The starting design is a nanobody of 121 residues, modelled against a putative Se/S carrier protein-like domain-containing protein from Clostridiaceae.

Target sequence: MKNEEFYVIAFESTHHAIQTEKDLRTRFKIETIPTPREISASCGLSIKFSKDLFTDVTDLLKKDEKKYNVFRVEWVGGQRQITKVT

Starting nanobody: QVQLVESGGGLVQAGGSLRLSCAASGYTDSIWKMGWFRQAPGKEREGVAAMYIVVDYPLYADSVKGRFTISRDKGKNTVYLQMDSLKPEDTATYYCAADILSSDDRTEIQWGQGTQVTVSS

This is the structural model for those sequences.
Amino acid sequence: MKNEEFYVIAFESTHHAIQTEKDLRTRFKIETIPTPREISASCGLSIKFSKDLFTDVTDLLKKDEKKYNVFRVEWVGGQRQITKVT
Amino acid sequence: QVQLVESGGGLVQAGGSLRLSCAASGYTDSIWKMGWFRQAPGKEREGVAAMYIVVDYPLYADSVKGRFTISRDKGKNTVYLQMDSLKPEDTATYYCAADILSSDDRTEIQWGQGTQVTVSS
Repeated sequence: MKNEEFYVIAFESTHHAIQTEKDLRTRFKIETIPTPREISASCGLSIKFSKDLFTDVTDLLKKDEKKYNVFRVEWVGGQRQITKVT
Repeated sequence: QVQLVESGGGLVQAGGSLRLSCAASGYTDSIWKMGWFRQAPGKEREGVAAMYIVVDYPLYADSVKGRFTISRDKGKNTVYLQMDSLKPEDTATYYCAADILSSDDRTEIQWGQGTQVTVSS
């Protein structure tokens, strides 16, 4: 119900975030969100996607030569944890 | 918790201009995106322009690119829609919208009451 695991792509530039959002939206159900406060990134705009899409989205992102990081957001013992996974 | 007040609508001749304003008040710290939607009678509400507040970045529907400009008053929670080169097909009720981040990284949209824009030929 609540507290389902999801993934976030964080960026170092706004242009990169906007372009990636445009590319992913044509293929996948994604959400643009403000960057979670726990994530240290230069750009305040991030992309959220469901765990079911992890492999497909990350495979597409591997072709990107600009810096990005993927994080997992999950709840462990009722506590929100954010883990870098790329 | 967030209230949106639109102004600036009215009747204008084709080719004319209008400027819409939307002021947000209340608990505005969680607003991360603001923008404009429009709805003509018998049609679905469609996005017109938006601003990602967190990165100060504008977005536009293809049908208004080059004619409409969204801007924001830094230091206030007010966005503007400058509408130039207006066409009869721009006639609609224009709604301000604010996207609000909840405590669990979930978002919800707060809507204004709408302002009528009528473009006569």

Residues are numbered sequentially along each chain, not by an antibody convention. All three binding loops reach the target. In CDR1, W32 rests on target I33, P34 and L45. In CDR2, Y52, V54, V55 and Y57 together cover target T14, I18, T32, G44 and L45. In CDR3, L101 lies against target P34, and D105 forms a salt bridge with target R80.

All structures and binding changes described here come from computation, with no laboratory measurement. Each trial mutates the nanobody and is compared with the parent sequence, the best design up to that point.

## Trial 1: Y52→F

Y52→F in CDR2 reduces predicted binding. Phenylalanine keeps the ring against target I18 and L45 but loses the contact with T32. Elsewhere, binder L59 meets target I18, and binder K65 comes near target K22, a pairing of like charges. The missing hydroxyl may help to seat the loop, although that repulsion could also contribute.

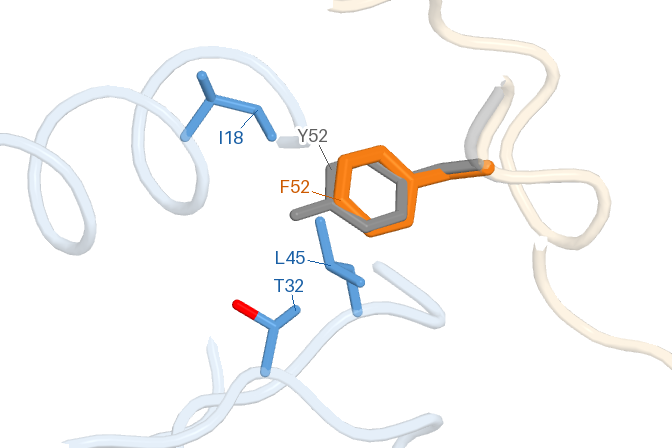
Y52→F beside target I18, T32 and L45, with the old side chain gray, the new one orange and target residues blue. In every panel, a dashed line is a polar contact in that particular model; the text follows the consensus of the predictions, so the two can differ.

## Trial 2: Y52→D + R106→E

With Y52→D + R106→E, the variant ranks far worse, and no reliable binding arrangement emerges. Aspartate puts a short, charged group where a ring covered target I18, T32 and L45. Glutamate reverses the charge of a CDR3 residue that only grazed target M1. The first change looks more disruptive, but this trial cannot separate them.

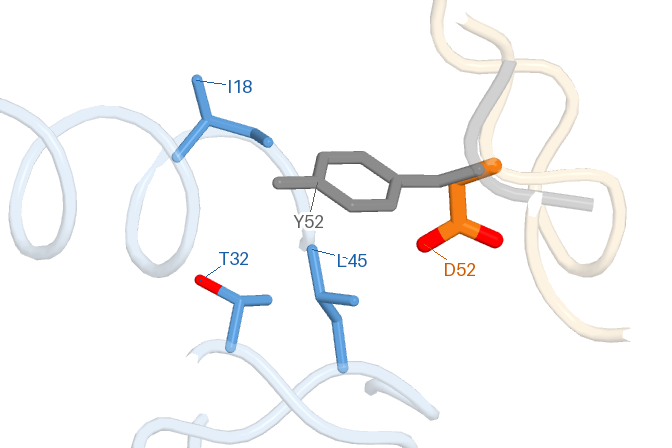
Y52→D near target I18, T32 and L45, with the variant overlaid on the parent's pose.

## Trial 3: V55→F

V55→F brings a large predicted loss. The CDR2 valine fits against target T14, G44 and L45, whereas the variant cannot be placed with confidence. Packing against a glycine means lying close to the target's backbone, which probably leaves little room for a ring.

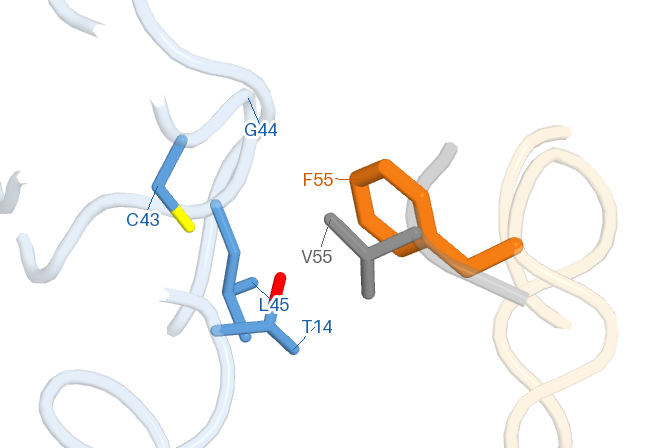
V55→F with target T14, C43, G44 and L45.

## Trial 4: V55→L + T107→M

The modelled interface deteriorates sharply with V55→L + T107→M, leaving the nanobody's position uncertain. Leucine is longer than valine and branches farther from the backbone, so it may fit poorly among target T14, G44 and L45. Methionine replaces a CDR3 threonine that just brushed target E31, and either mutation could be responsible.

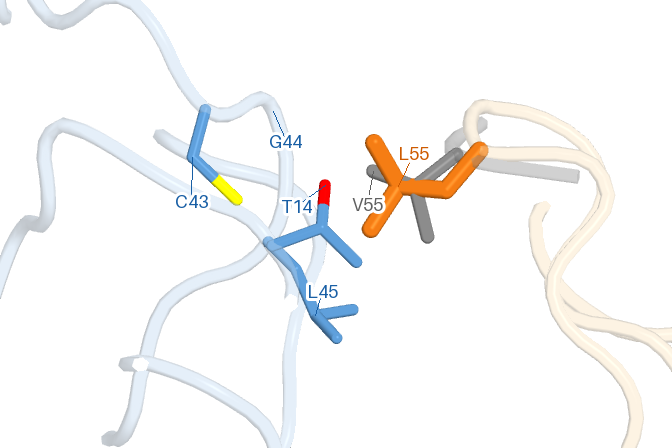
V55→L near target T14, C43, G44 and L45, with the variant superimposed on the parent's pose.

## Trial 5: V55→T

Predicted binding is greatly reduced by V55→T, and no dependable pose is found. Threonine has nearly the shape of valine, with a hydroxyl in place of a methyl group. Together with the larger replacements, this suggests that the spot beside target G44 and L45 needs a side chain that is both compact and nonpolar.

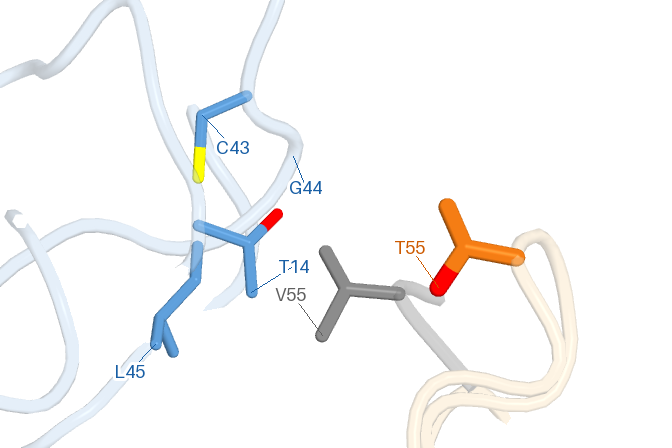
V55→T alongside target T14, C43, G44 and L45.

## Trial 6: W32→H

W32→H in CDR1 ranks far worse, with no convincing placement on the target. Tryptophan lay on target I33, P34 and L45, all nonpolar. Histidine is still aromatic, but its smaller, more polar ring is probably a poor partner for these side chains, which offer it no hydrogen bonds.

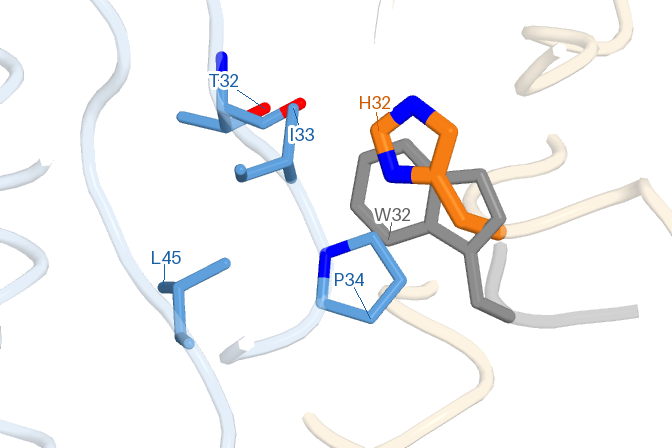
W32→H with target T32, I33, P34 and L45.

## Trial 7: Y57→S

A large predicted loss follows Y57→S, and the complex has no well-defined pose. The CDR2 tyrosine covered T14 and I18 on a target helix. Serine retains a hydroxyl but has neither the reach nor the flat surface of the ring, so it probably leaves that patch uncovered.

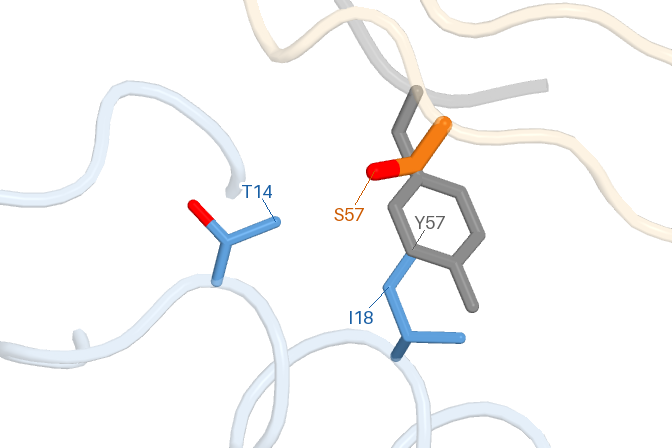
Y57→S next to target T14 and I18.

## Trial 8: Y57→W + L101→V

Y57→W + L101→V ranks worse. The pair enlarges the ring on target T14 and I18 while shortening the CDR3 side chain on target P34. Both stay hydrophobic, which hints that shape matters, but without a trustworthy pose neither can be singled out. The starting design remains the parent sequence.

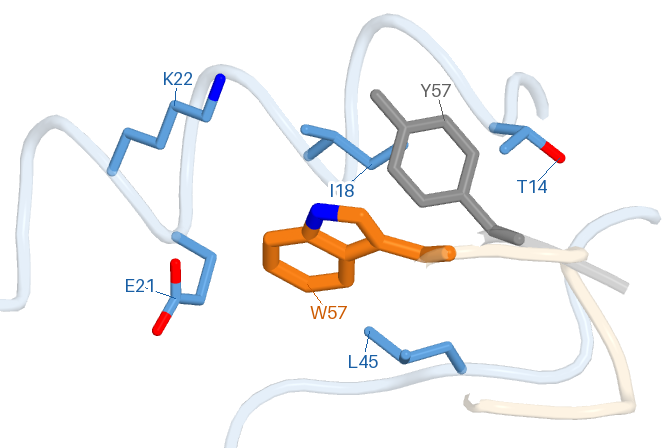
Y57→W among target T14, I18, E21, K22 and L45.

## Trial 9: W32→F

Predicted binding is improved by W32→F. Phenylalanine keeps the contacts with target I33 and P34 and gives up the one with L45. Meanwhile, binder Y52 gains a hydrogen bond to target E21, and binder D105 gains packing on target F6 and a backbone hydrogen bond to K48.

A smaller ring that, unlike histidine, is wholly nonpolar may let the other loops settle more closely. This variant becomes the parent sequence.

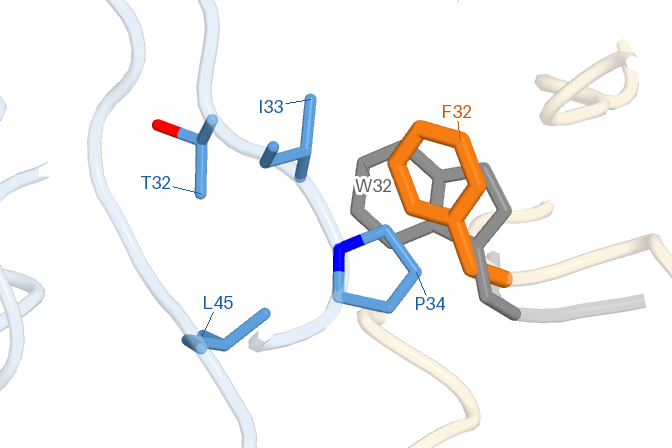
W32→F beside target T32, I33, P34 and L45.

## Trial 10: R106→W

R106→W causes a steep predicted loss. In the parent sequence, this CDR3 arginine lies against target M1, while the tryptophan variant finds no reliable pose. So peripheral a contact does not readily explain the size of the loss. The rigid ring may disturb the loop, or the positive charge may matter.

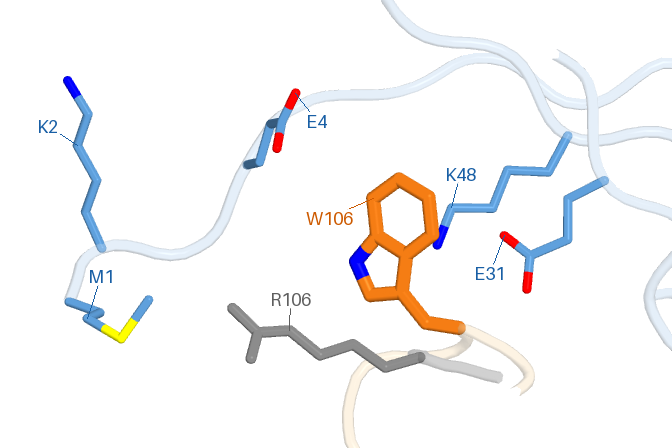
R106→W with target M1, K2, E4, E31 and K48.

## Trial 11: Y52→D

On its own, Y52→D ranks far worse and leaves the binding arrangement unresolved. The tyrosine now both covers target I18, T32 and L45 and hydrogen-bonds to E21. Aspartate removes the ring and would bring a negative charge toward that glutamate, so poor packing and repulsion are both plausible causes.

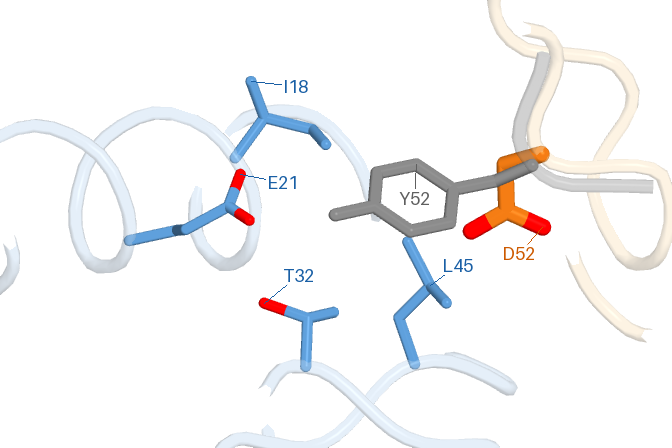
Y52→D near target I18, E21, T32 and L45, with the variant overlaid on the parent's pose.

## Trial 12: S30→G + I109→T

S30→G + I109→T yields a predicted gain. Neither position, in CDR1 and CDR3 respectively, touches the target consistently before or after, so contacts do not explain the result. Glycine allows more backbone conformations and threonine is more polar than isoleucine, and either might affect how a loop sits. Both are carried into the parent sequence, their separate contributions unknown.

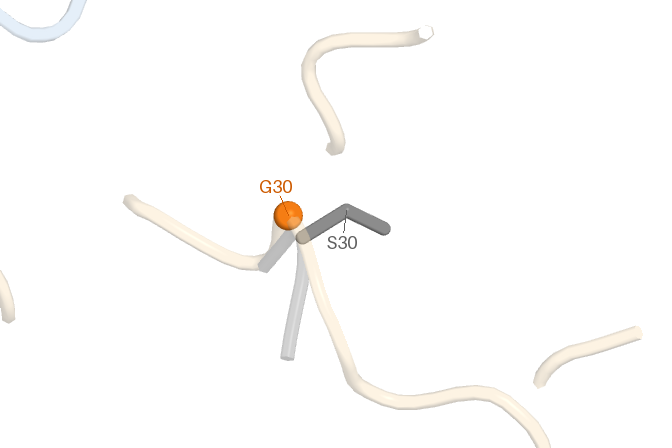
S30→G, with no target residue near enough to be drawn.

## Trial 13: Y57→S

Y57→S, tried in the updated parent sequence, greatly reduces predicted binding. The ring over target T14 and I18 is removed, and again the nanobody has no clear placement. The mutations adopted since trial 7 do not appear to make this packing dispensable.

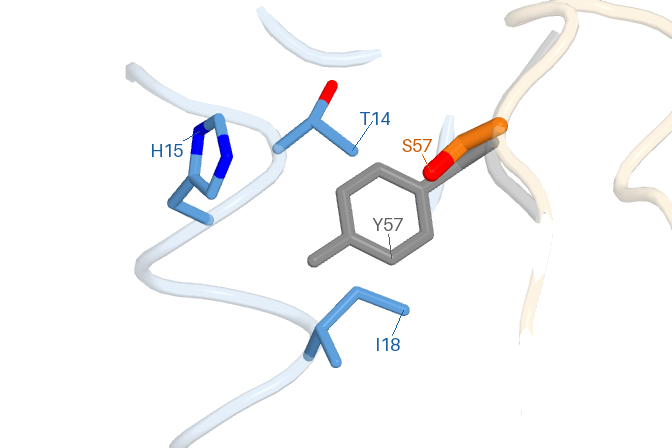
Y57→S near target T14, H15 and I18, with the variant superimposed on the parent's pose.

## Trial 14: L101→E

With L101→E, the modelled interface deteriorates greatly. Glutamate still touches target P34, but the surrounding contacts shift. Binder F32 picks up target T32 and binder V54 picks up G44, while V54 and V55 both leave target L45 and binder Y52 loses its hydrogen bond to E21. A charge beside the nonpolar proline may displace the nanobody enough to loosen CDR2.

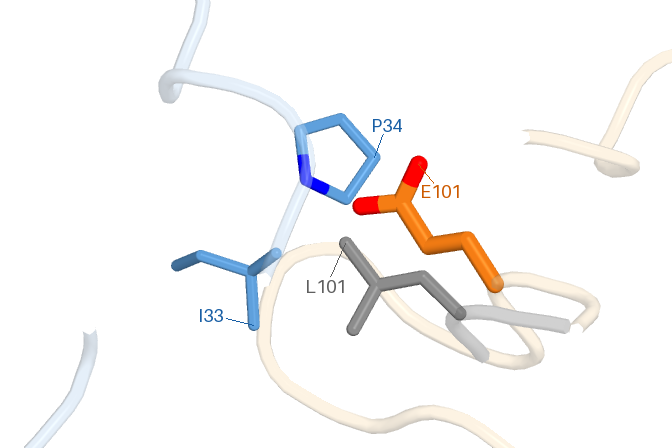
L101→E beside target I33 and P34.

## Trial 15: F32→L

F32→L ranks far worse, and its pose is uncertain. Leucine is hydrophobic but lacks the flat face that phenylalanine presents to target I33 and P34. Aromatic rings often stack well on proline, and the four residues seen at this position suggest a preference for a nonpolar ring of moderate size.

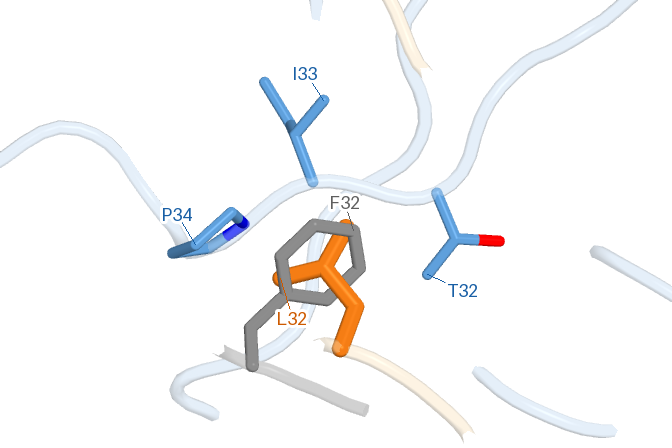
F32→L with target T32, I33 and P34.

## Trial 16: Y57→W

Y57→W alone produces a large predicted loss. Tryptophan keeps the contacts with target T14 and I18 and adds H15, but the hydrogen bond from binder Y52 to target E21 disappears. The larger ring may nudge CDR2 out of position, so touching more of the target need not mean fitting it better.

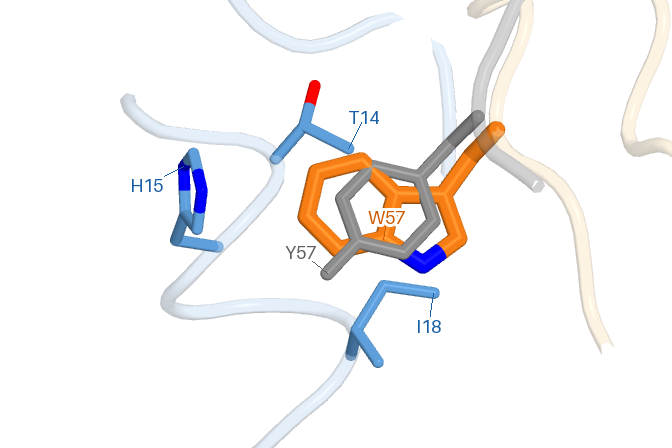
Y57→W against target T14, H15 and I18.

## Trial 17: Y57→Q

Predicted binding falls sharply with Y57→Q. Glutamine touches target T14 and I18 just as tyrosine does, so the identity of the partners does not account for the loss. A flexible, polar side chain probably covers them less well than a ring. Given the serine and tryptophan results, both size and flatness seem to count.

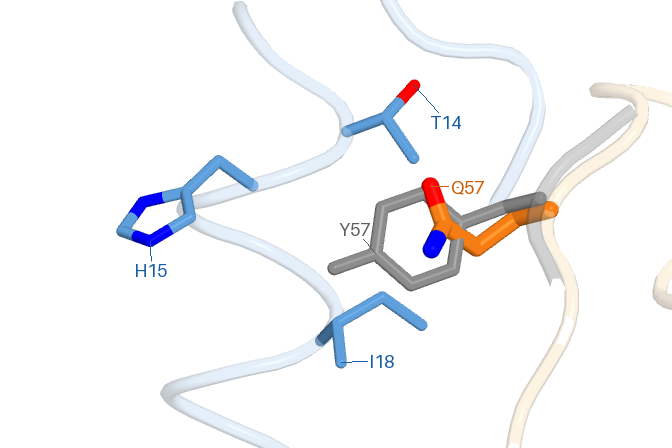
Y57→Q beside target T14, H15 and I18.

## Trial 18: D105→L

The modelled interface improves with D105→L in CDR3. Leucine gives up the salt bridge to target R80, keeps the packing on F6 and the backbone hydrogen bond to K48, and now lies against P36 and R80. Nearby, binder L101 reaches target I33, and the backbone of binder S103 hydrogen-bonds to R80.

This site appears to reward nonpolar packing more than charge pairing, perhaps because aspartate must shed water to enter it while R80 can find another polar partner. The mutation is kept.

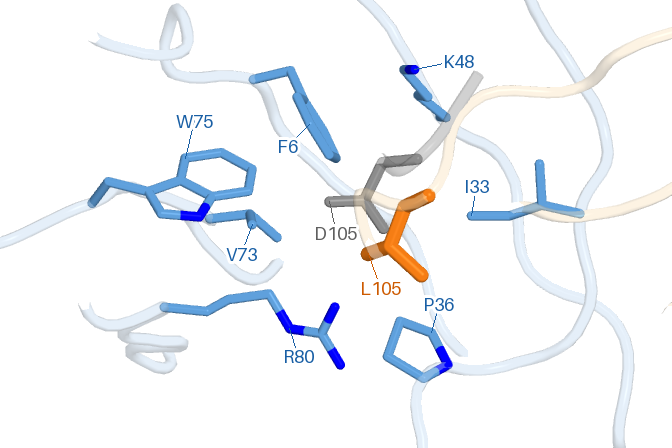
D105→L among target F6, I33, P36, K48, V73, W75 and R80.

## What the target asks of a binder

The best design overall carries S30→G + W32→F + D105→L + I109→T. It ranks far better than the start, although its interface is predicted with only moderate confidence.

Final nanobody: QVQLVESGGGLVQAGGSLRLSCAASGYTDGIFKMGWFRQAPGKEREGVAAMYIVVDYPLYADSVKGRFTISRDKGKNTVYLQMDSLKPEDTATYYCAADILSSDLRTETQWGQGTQVTVSS

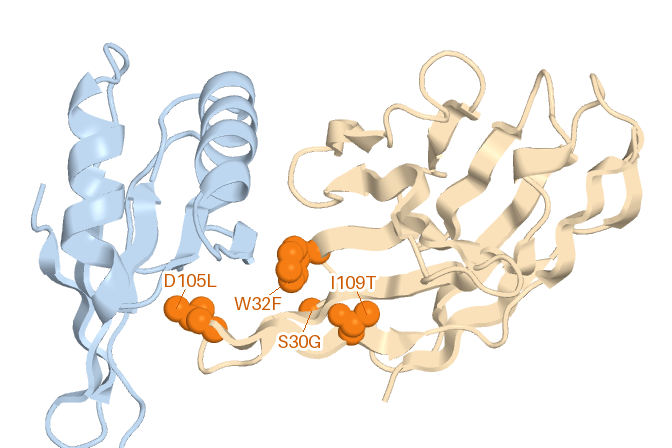
The whole final complex, with the target pale blue, the binder pale orange and side chains that differ from the start as orange spheres.

The predictions favor a closely fitted, largely nonpolar surface. In CDR1, they prefer phenylalanine at 32, over target I33 and P34. In CDR2, they favor tyrosine at 52, covering target I18, T32 and L45 and hydrogen-bonding to E21, a compact valine at 55 against T14, G44 and L45, and tyrosine at 57 on T14 and I18. Binder V54 and L59 add packing, though neither was varied.

In CDR3, they favor leucine at 101 on target I33 and P34, and leucine at 105 against F6, P36 and R80. Hydrogen bonds from this loop's backbone to target K48 and R80, and from binder T107 to target E31, complete the modelled interface. G30 and T109 are favored as a pair, for reasons the contacts leave open.

The predictions argue against acidic residues at 52 or 101, losing the hydroxyl at 52, extra bulk or polarity at 55, histidine or leucine at 32, and tryptophan at 106. At 57, none of the replacements tried, smaller or larger, matches tyrosine.